Researcher: What is the target?

Modeller: An acyl carrier protein from Streptomyces, possibly one domain of a larger protein. The site combines a helical surface, both hydrophobic and charged, with neighbouring loops. Every structure and change in binding here is a computational prediction, unconfirmed by measurement.

Researcher: The target sequence is MAVFDPSALLALPHDVSVLRALDVGVRAQILESRLCRTLGRALGVPPAHRIPADRPLRVLGVDSLLALHLKQQLERALRVRTVAHDQLREATLAQLAALLAEEVARPQEAAAAGVAGR

The starting binder, a nanobody numbered sequentially along its chain, is QVQLQESGGGLVQPGGSLRLSCAASGFVSSIVSMRWYRQAPGEEREFVAFISSIFGRTNYADSVKGRFTISRDNGKNTLYLQMNSLKPEDTAVYFCVATDDRVRRSWGQGTQVTVSS

Modelled complex:
Amino acid sequence: MAVFDPSALLALPHDVSVLRALDVGVRAQILESRLCRTLGRALGVPPAHRIPADRPLRVLGVDSLLALHLKQQLERALRVRTVAHDQLREATLAQLAALLAEEVARPQEAAAAGVAGR
Amino acid sequence: QVQLQESGGGLVQPGGSLRLSCAASGFVSSIVSMRWYRQAPGEEREFVAFISSIFGRTNYADSVKGRFTISRDNGKNTLYLQMNSLKPEDTAVYFCVATDDRVRRSWGQGTQVTVSS
């Protein structure tokens, strides 16, 4: 059974630079598509199937063990603390993609957010 | 889809404290992050603080770091900004902003904070 590795979404250094240069909405769409494909492979879903992005991970088949692995990988890759793995199972792929898009934001704009002088 | 209402602003002396609240309603389950911005008269809006809903990450403008704390109430869909050691330069209208799972932003109407002797 394939192991979900969410750090692969951000593991390519030049890919992060490309994503950072995109509009945040476009960035979120790309990350959502990658999450859907990666989770589909980890869950053994046939390639022709699309994983719905608007459903909680729980209903997509992410059990407590997979959620714990996802939490650990996200915390390591993003150097953050996330919610408990049971609460993470209530998130949707659309929500995760939107958050990841913000985390990849340009360094000065993410800190300033108001774009004052940056 | 998300409605935001700020409260808790007012007049306070330098060195004082205020706690701002931002109540969220509507499709609140779609919110992925929230921010505080402020705008003084004649100036551009300025980022103050950020909190993400899933990652628990916070971030602050350098001008408020160590004095302001952003937080959320898990049960009430309410965002807070605890403002301590207030200075006259903190005088502004403070806005609550939510970002949803389509990366759309919703703004509150603002609450006035005035720091004056």

Each trial is compared with the incumbent, the best design so far. The first is V103A. The binder's Val103, in CDR3, rests against the target's Val24 and Ala98. Does this weaken or strengthen the association?

Modeller: It is predicted to weaken it. The variant has no reliable pose to inspect, but alanine is probably too short to cover the hydrophobic patch that valine reaches.

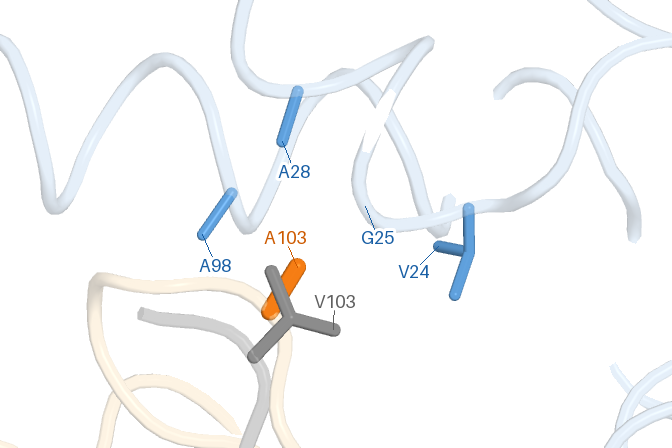
V103A near the target's Val24 and Ala98, with the old side chain gray, the new one orange and target residues blue. Each close-up shows one of several predicted models, with close polar atoms joined by dashes; the description keeps to bonds found in a majority of the models.

Researcher: Next is S53L+V103A, pairing that substitution with one at CDR2's Ser53, which grazes the target's Val83 and Leu99. I'm worried it might wreck binding. Should I be?

Modeller: Yes, binding is predicted to worsen greatly, with no dependable pose. The loss exceeds that of V103A alone, so leucine seems to add harm, perhaps by crowding CDR2.

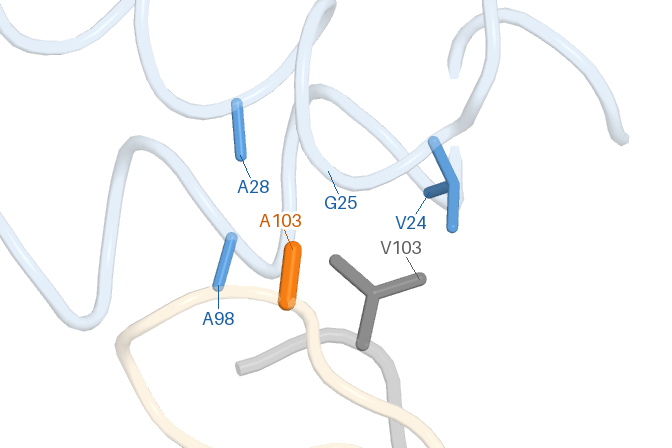
V103A with the target's Val24, Gly25, Ala28 and Ala98.

Researcher: Phe55, in CDR2, lies against the target's Val80, Thr82, Leu99, Leu100 and Glu103. Would ordering F55T give me a better binder?

Modeller: No, a far worse one is predicted, and its placement is uncertain. The ring bridges a target loop and helix, and small, polar threonine probably cannot fill that largely hydrophobic space.

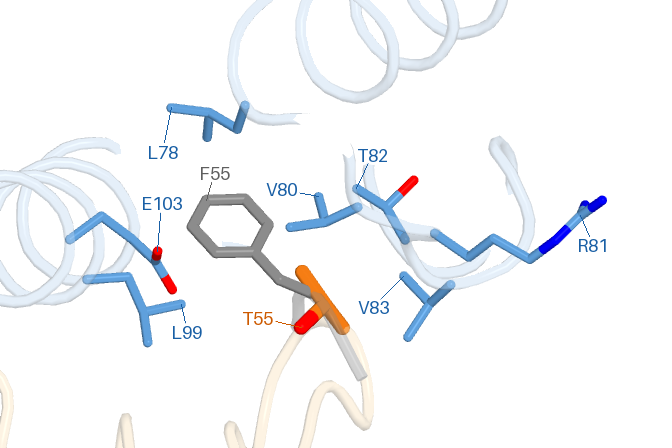
F55T laid onto the earlier design's pose, near the target's Val80, Thr82, Leu99 and Glu103.

Researcher: Asp101, in CDR3, sits against the target's Ala94 and Gln95. Would D101F count as affinity-maturing?

Modeller: No, it erodes predicted affinity. No trustworthy pose emerges, so I can only infer that a small polar residue suits this spot beside the helix better than a bulky ring.

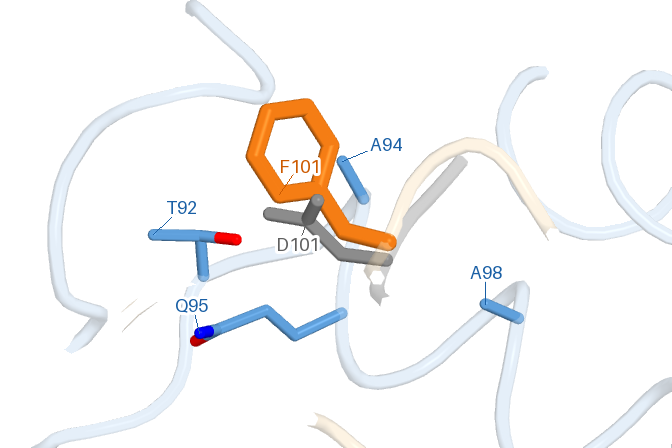
D101F beside the target's Ala94, Gln95 and Ala98.

Researcher: In CDR1, Val32 contacts the target's Gln95, Ala98 and Leu99, while the binder's Arg35 forms a salt bridge with the target's Glu102. Is V32Y+R35H stronger than the incumbent?

Modeller: No, it is predicted to be much weaker, without a settled pose. Tyrosine may overfill valine's space, and histidine, shorter and mostly neutral, would struggle to keep the salt bridge. Either could be responsible.

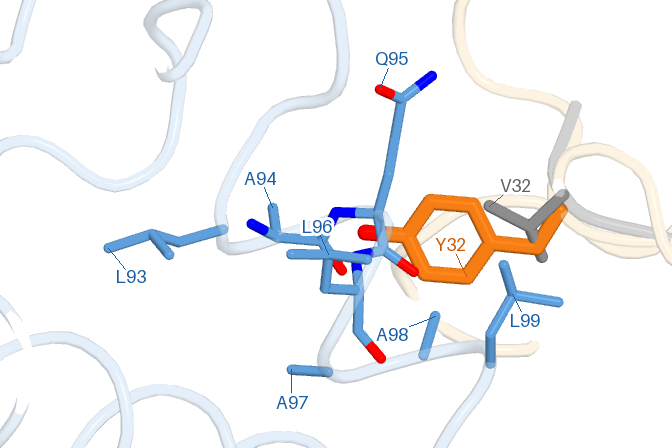
V32Y laid onto the earlier design's pose, near the target's Gln95, Ala98 and Leu99.

Researcher: S53A+F55G+D101R changes the binder's lightly touching Ser53, its ring between target loop and helix, and its aspartate beside the target's Ala94 and Gln95. Does that strengthen or weaken the association?

Modeller: It weakens it sharply in the prediction, leaving no credible pose. Losing the ring is a plausible cause, given F55T, but arginine also reverses a charge and adds bulk, and the effects cannot be separated.

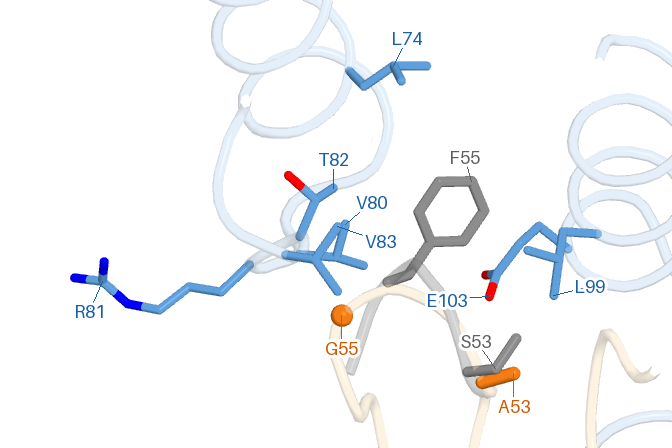
F55G and S53A laid onto the earlier design's pose, near the target's Val80, Thr82, Val83 and Leu99.

Researcher: In CDR2, Phe50 only brushes the target's Glu102, and Asn59 has no steady partner. Should I worry about F50Y+N59D?

Modeller: No, it is predicted to enhance binding, and it becomes the incumbent. Tyr50 hydrogen-bonds to the target's Glu103 and leans on its Arg106, while Asp59 forms a salt bridge with that arginine. A hydroxyl and a negative charge seem to complement this charged patch, though neither is tried alone.

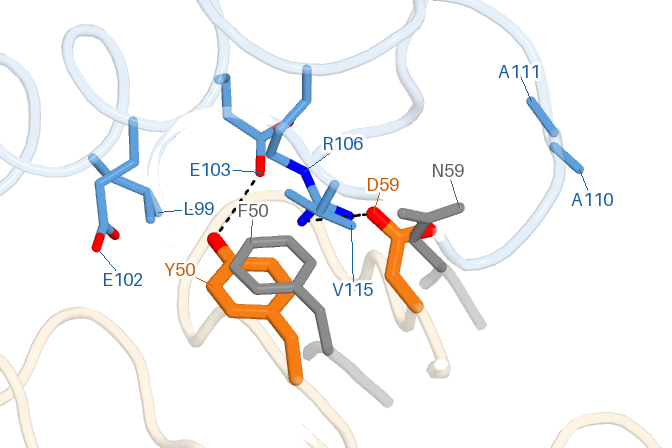
F50Y and N59D near the target's Glu102, Glu103 and Arg106.

Researcher: Ser29, in CDR1, makes a backbone hydrogen bond to the target's Gln95. Would ordering S29Y get me a better binder?

Modeller: No, a roughly equivalent one is expected, so the incumbent stays. Tyr29 keeps the bond, presumably because it doesn't depend on the side chain. A salt bridge from the binder's Arg102 to the target's Glu32 disappears without evident cost.

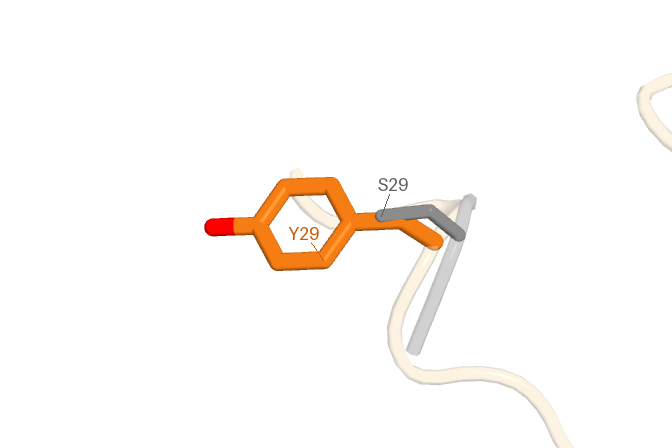
S29Y, with no target residue close enough to be drawn.

Researcher: Would V32I+Y50Q mature affinity? The binder's Val32 meets the target's Gln95, Ala98 and Leu99, and its Tyr50 engages the target's Glu103 and Arg106.

Modeller: No, predicted affinity falls steeply, and the pose is unresolved. Isoleucine's extra carbon may crowd the helix, or flexible glutamine may be a poor replacement for tyrosine's flat ring. The pair doesn't tell us which.

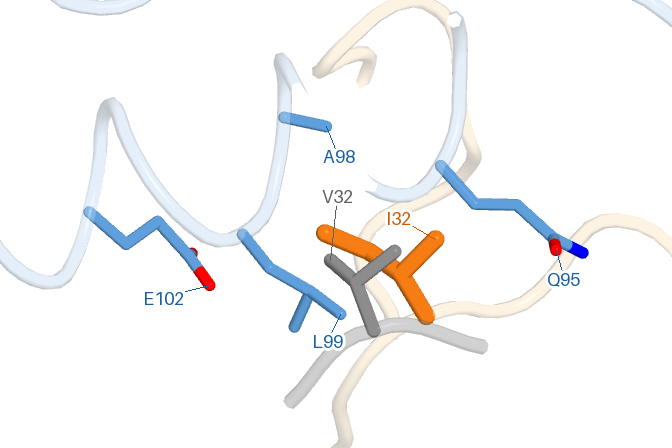
V32I with the target's Gln95, Ala98, Leu99 and Glu102.

Researcher: In CDR2, Ser52 skims the target's Leu99 and Glu103, and Ser53 skims the same leucine. Is S52R+S53D stronger than the incumbent?

Modeller: No, far weaker by prediction, with no convincing pose. Charged groups beside a hydrophobic leucine may be costly to bury. Residues that make little contact are not necessarily free to change.

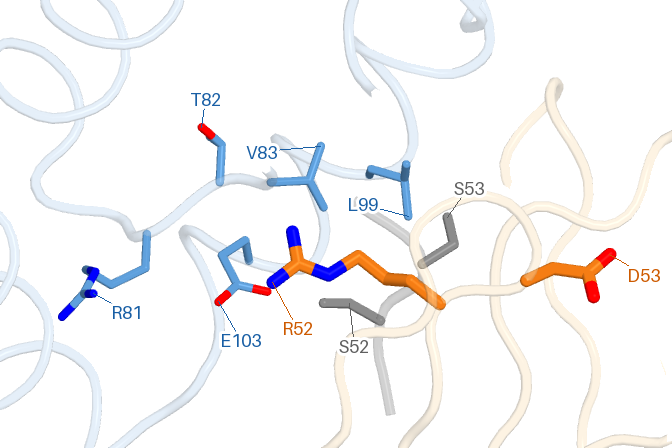
S52R and S53D near the target's Val83, Leu99 and Glu103.

Researcher: In the incumbent, Ile54 of CDR2 rests on the target's Leu99. Which way does I54L move the association?

Modeller: It is predicted to strengthen it, and is carried forward. Leu54 contacts the target's Ala91, Leu96 and Leu99, and its backbone hydrogen-bonds with that of the target's Val83. Leucine branches farther from the backbone, which may fit this hollow better. Isoleucine makes these contacts in the starting model too, so they don't fully explain the gain.

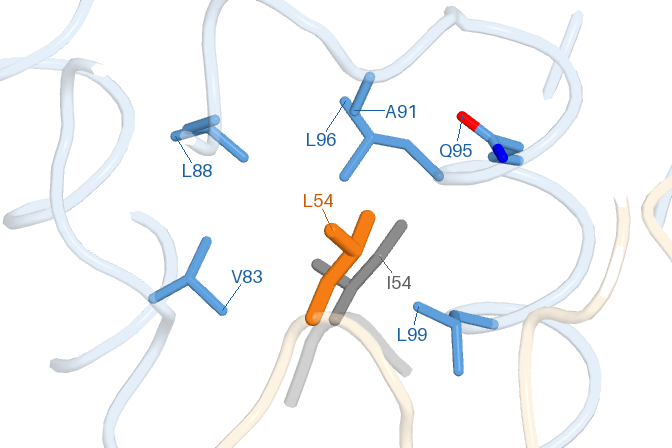
I54L among the target's Val83, Ala91, Leu96 and Leu99.

Researcher: The binder's Phe55 now touches the target's Leu78, Val80, Thr82, Leu99 and Glu103, and its Asp59 pairs with the target's Arg106. Should I fear for binding with F55G+D59N?

Modeller: Yes, it is predicted to worsen. The pose shifts, leaving Gly55 only glancing contacts around the target's Val83, and Asn59 without the salt bridge. The binder's Leu54 loses its backbone bond and its contact with the target's Leu96. New packing by the binder's Leu54 and Arg57 apparently cannot make up for removing both ring and charge.

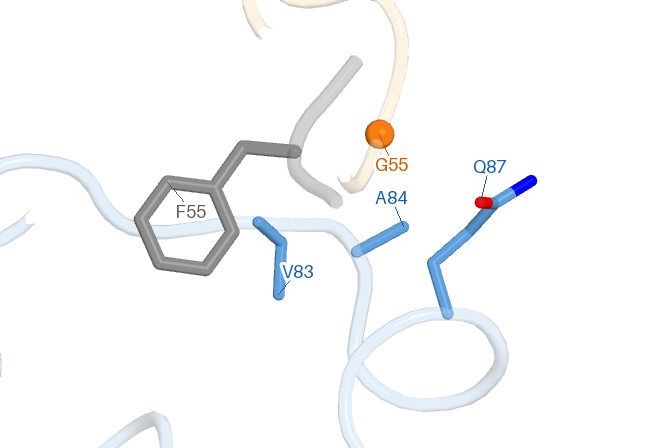
F55G with the old binder laid onto the new pose, near the target's Val83, Ala84 and Gln87.

Researcher: Tyr50 lies against the target's Arg106. So does CDR2's Arg57, despite their like charges, and it also forms a salt bridge with the target's Glu103. Would ordering Y50R+R57L give me something better?

Modeller: No, a worse binder is predicted. Leu57 touches the target's Val80 but cannot make the salt bridge, and Arg50 puts a positive charge beside the target's Arg106 again. The likely repulsion just moves, while an attraction is lost.

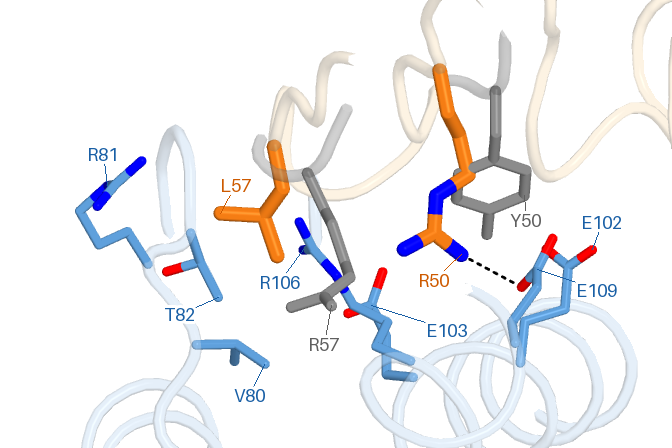
R57L and Y50R near the target's Val80, Glu103 and Arg106.

Researcher: In CDR3, Asp101 still meets the target's Ala94 and Gln95, and Val103 the target's Val24 and Ala98. Is D101V+V103A affinity-maturing?

Modeller: No, it erodes predicted affinity severely. Val101 keeps aspartate's neighbours, but Ala103 loses the target's Ala98 and hardly reaches its Val24, consistent with V103A's earlier cost. Elsewhere, the binder's Phe55 leaves the target's Leu78, and the target's Glu102 trades a salt bridge with the binder's Arg105 for a hydrogen bond with Tyr50. Val101's share of the loss is unclear.

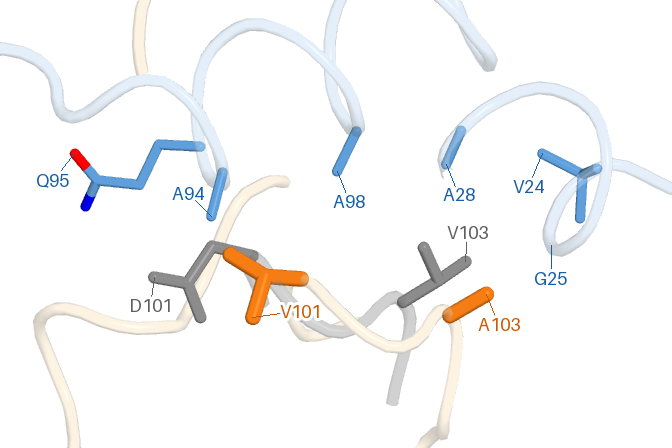
D101V and V103A with the target's Val24, Ala94, Gln95 and Ala98.

Researcher: Ser29 has its backbone bond to the target's Gln95, Ser53 grazes the target's Val83 and Leu99, and CDR3's Asp100 grazes the target's Ala98. Is S29Y+S53N+D100N stronger than the incumbent?

Modeller: Yes, stronger in the prediction, so all three are kept. Tyr29 retains the bond and both asparagines remain marginal contacts, which explains little. Elsewhere, the binder's framework Phe47 meets the target's Arg118, and Tyr50 replaces the binder's Arg105 as a partner for the target's Glu102. S29Y alone was neutral earlier, so the asparagines may matter, perhaps by removing a negative charge near an acidic helix.

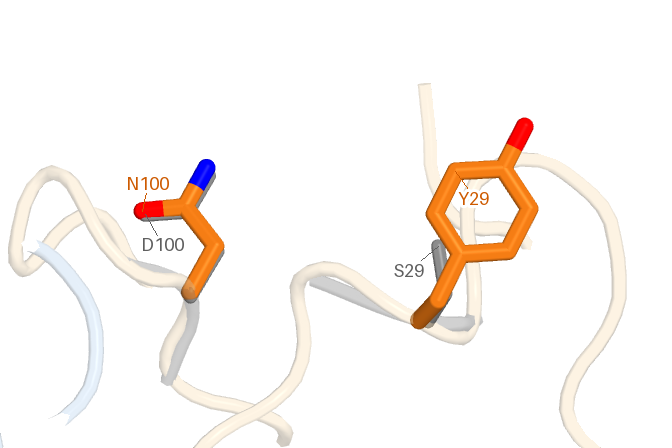
S29Y and D100N, with no target residue near enough to be drawn.

Researcher: The binder's Ser52 lightly touches the target's Leu99, and its Asp101 sits on the target's Ala94 and Gln95. Does S52R+D101H weaken or strengthen the association?

Modeller: It is predicted to weaken it greatly, with no reliable pose. Both substitutions add bulk where room may be scarce. Each position has featured in earlier losses, so neither can be singled out.

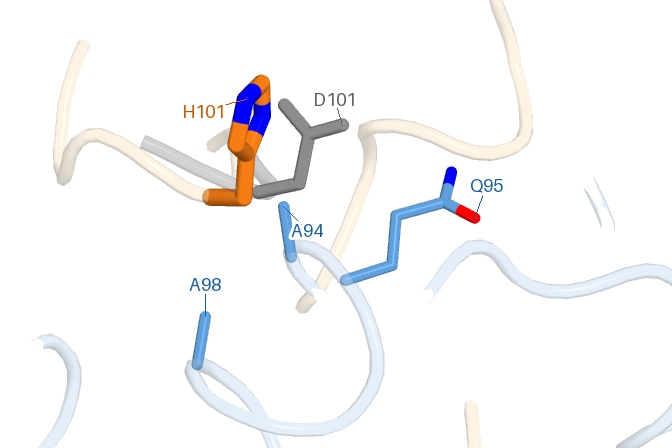
D101H beside the target's Ala94, Gln95 and Ala98.

Researcher: Which design is best overall?

Modeller: The one carrying S29Y+F50Y+S53N+I54L+N59D+D100N. It is predicted to bind far better than the start, with a confidently modelled interface.

Its sequence is QVQLQESGGGLVQPGGSLRLSCAASGFVYSIVSMRWYRQAPGEEREFVAYISNLFGRTDYADSVKGRFTISRDNGKNTLYLQMNSLKPEDTAVYFCVATNDRVRRSWGQGTQVTVSS

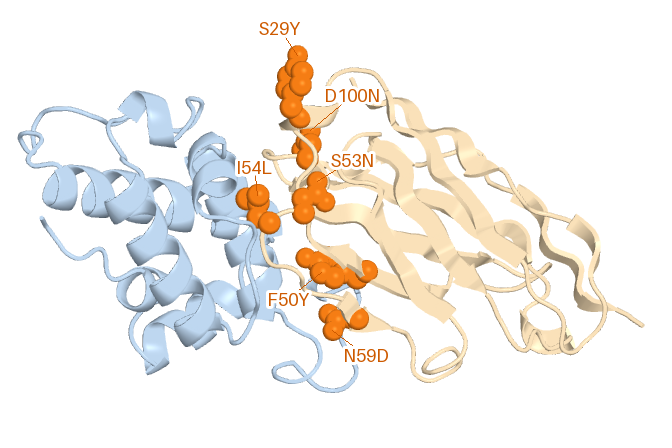
The final complex, target pale blue and binder pale orange, with side chains that differ from the start as orange spheres.

Researcher: What does this target want from a binder?

Modeller: The predictions favor hydrophobic side chains between the target's Val80 to Val83 loop and the helix bearing Leu99: leucine at binder position 54 and a large ring, phenylalanine, at 55. Valine at 103 covers the target's Val24 and Ala98. Valine at 32 sits against the helix, though it is only ever changed alongside another residue.

Around that core they favor polar partners: the binder's Ser33, Arg35 and Tyr50 for the target's Glu102, its Arg57 for the target's Glu103, and its Asp59 for the target's Arg106. Position 29 bonds through its backbone and accepts serine or tyrosine.

They argue against shrinking binder positions 55 or 103, or replacing Asp101 with a bulky residue. More tentatively, since the evidence comes from combined substitutions, avoid charges at 52 and 53, leucine at 53, and giving up the salt bridges made by 35, 57 and 59.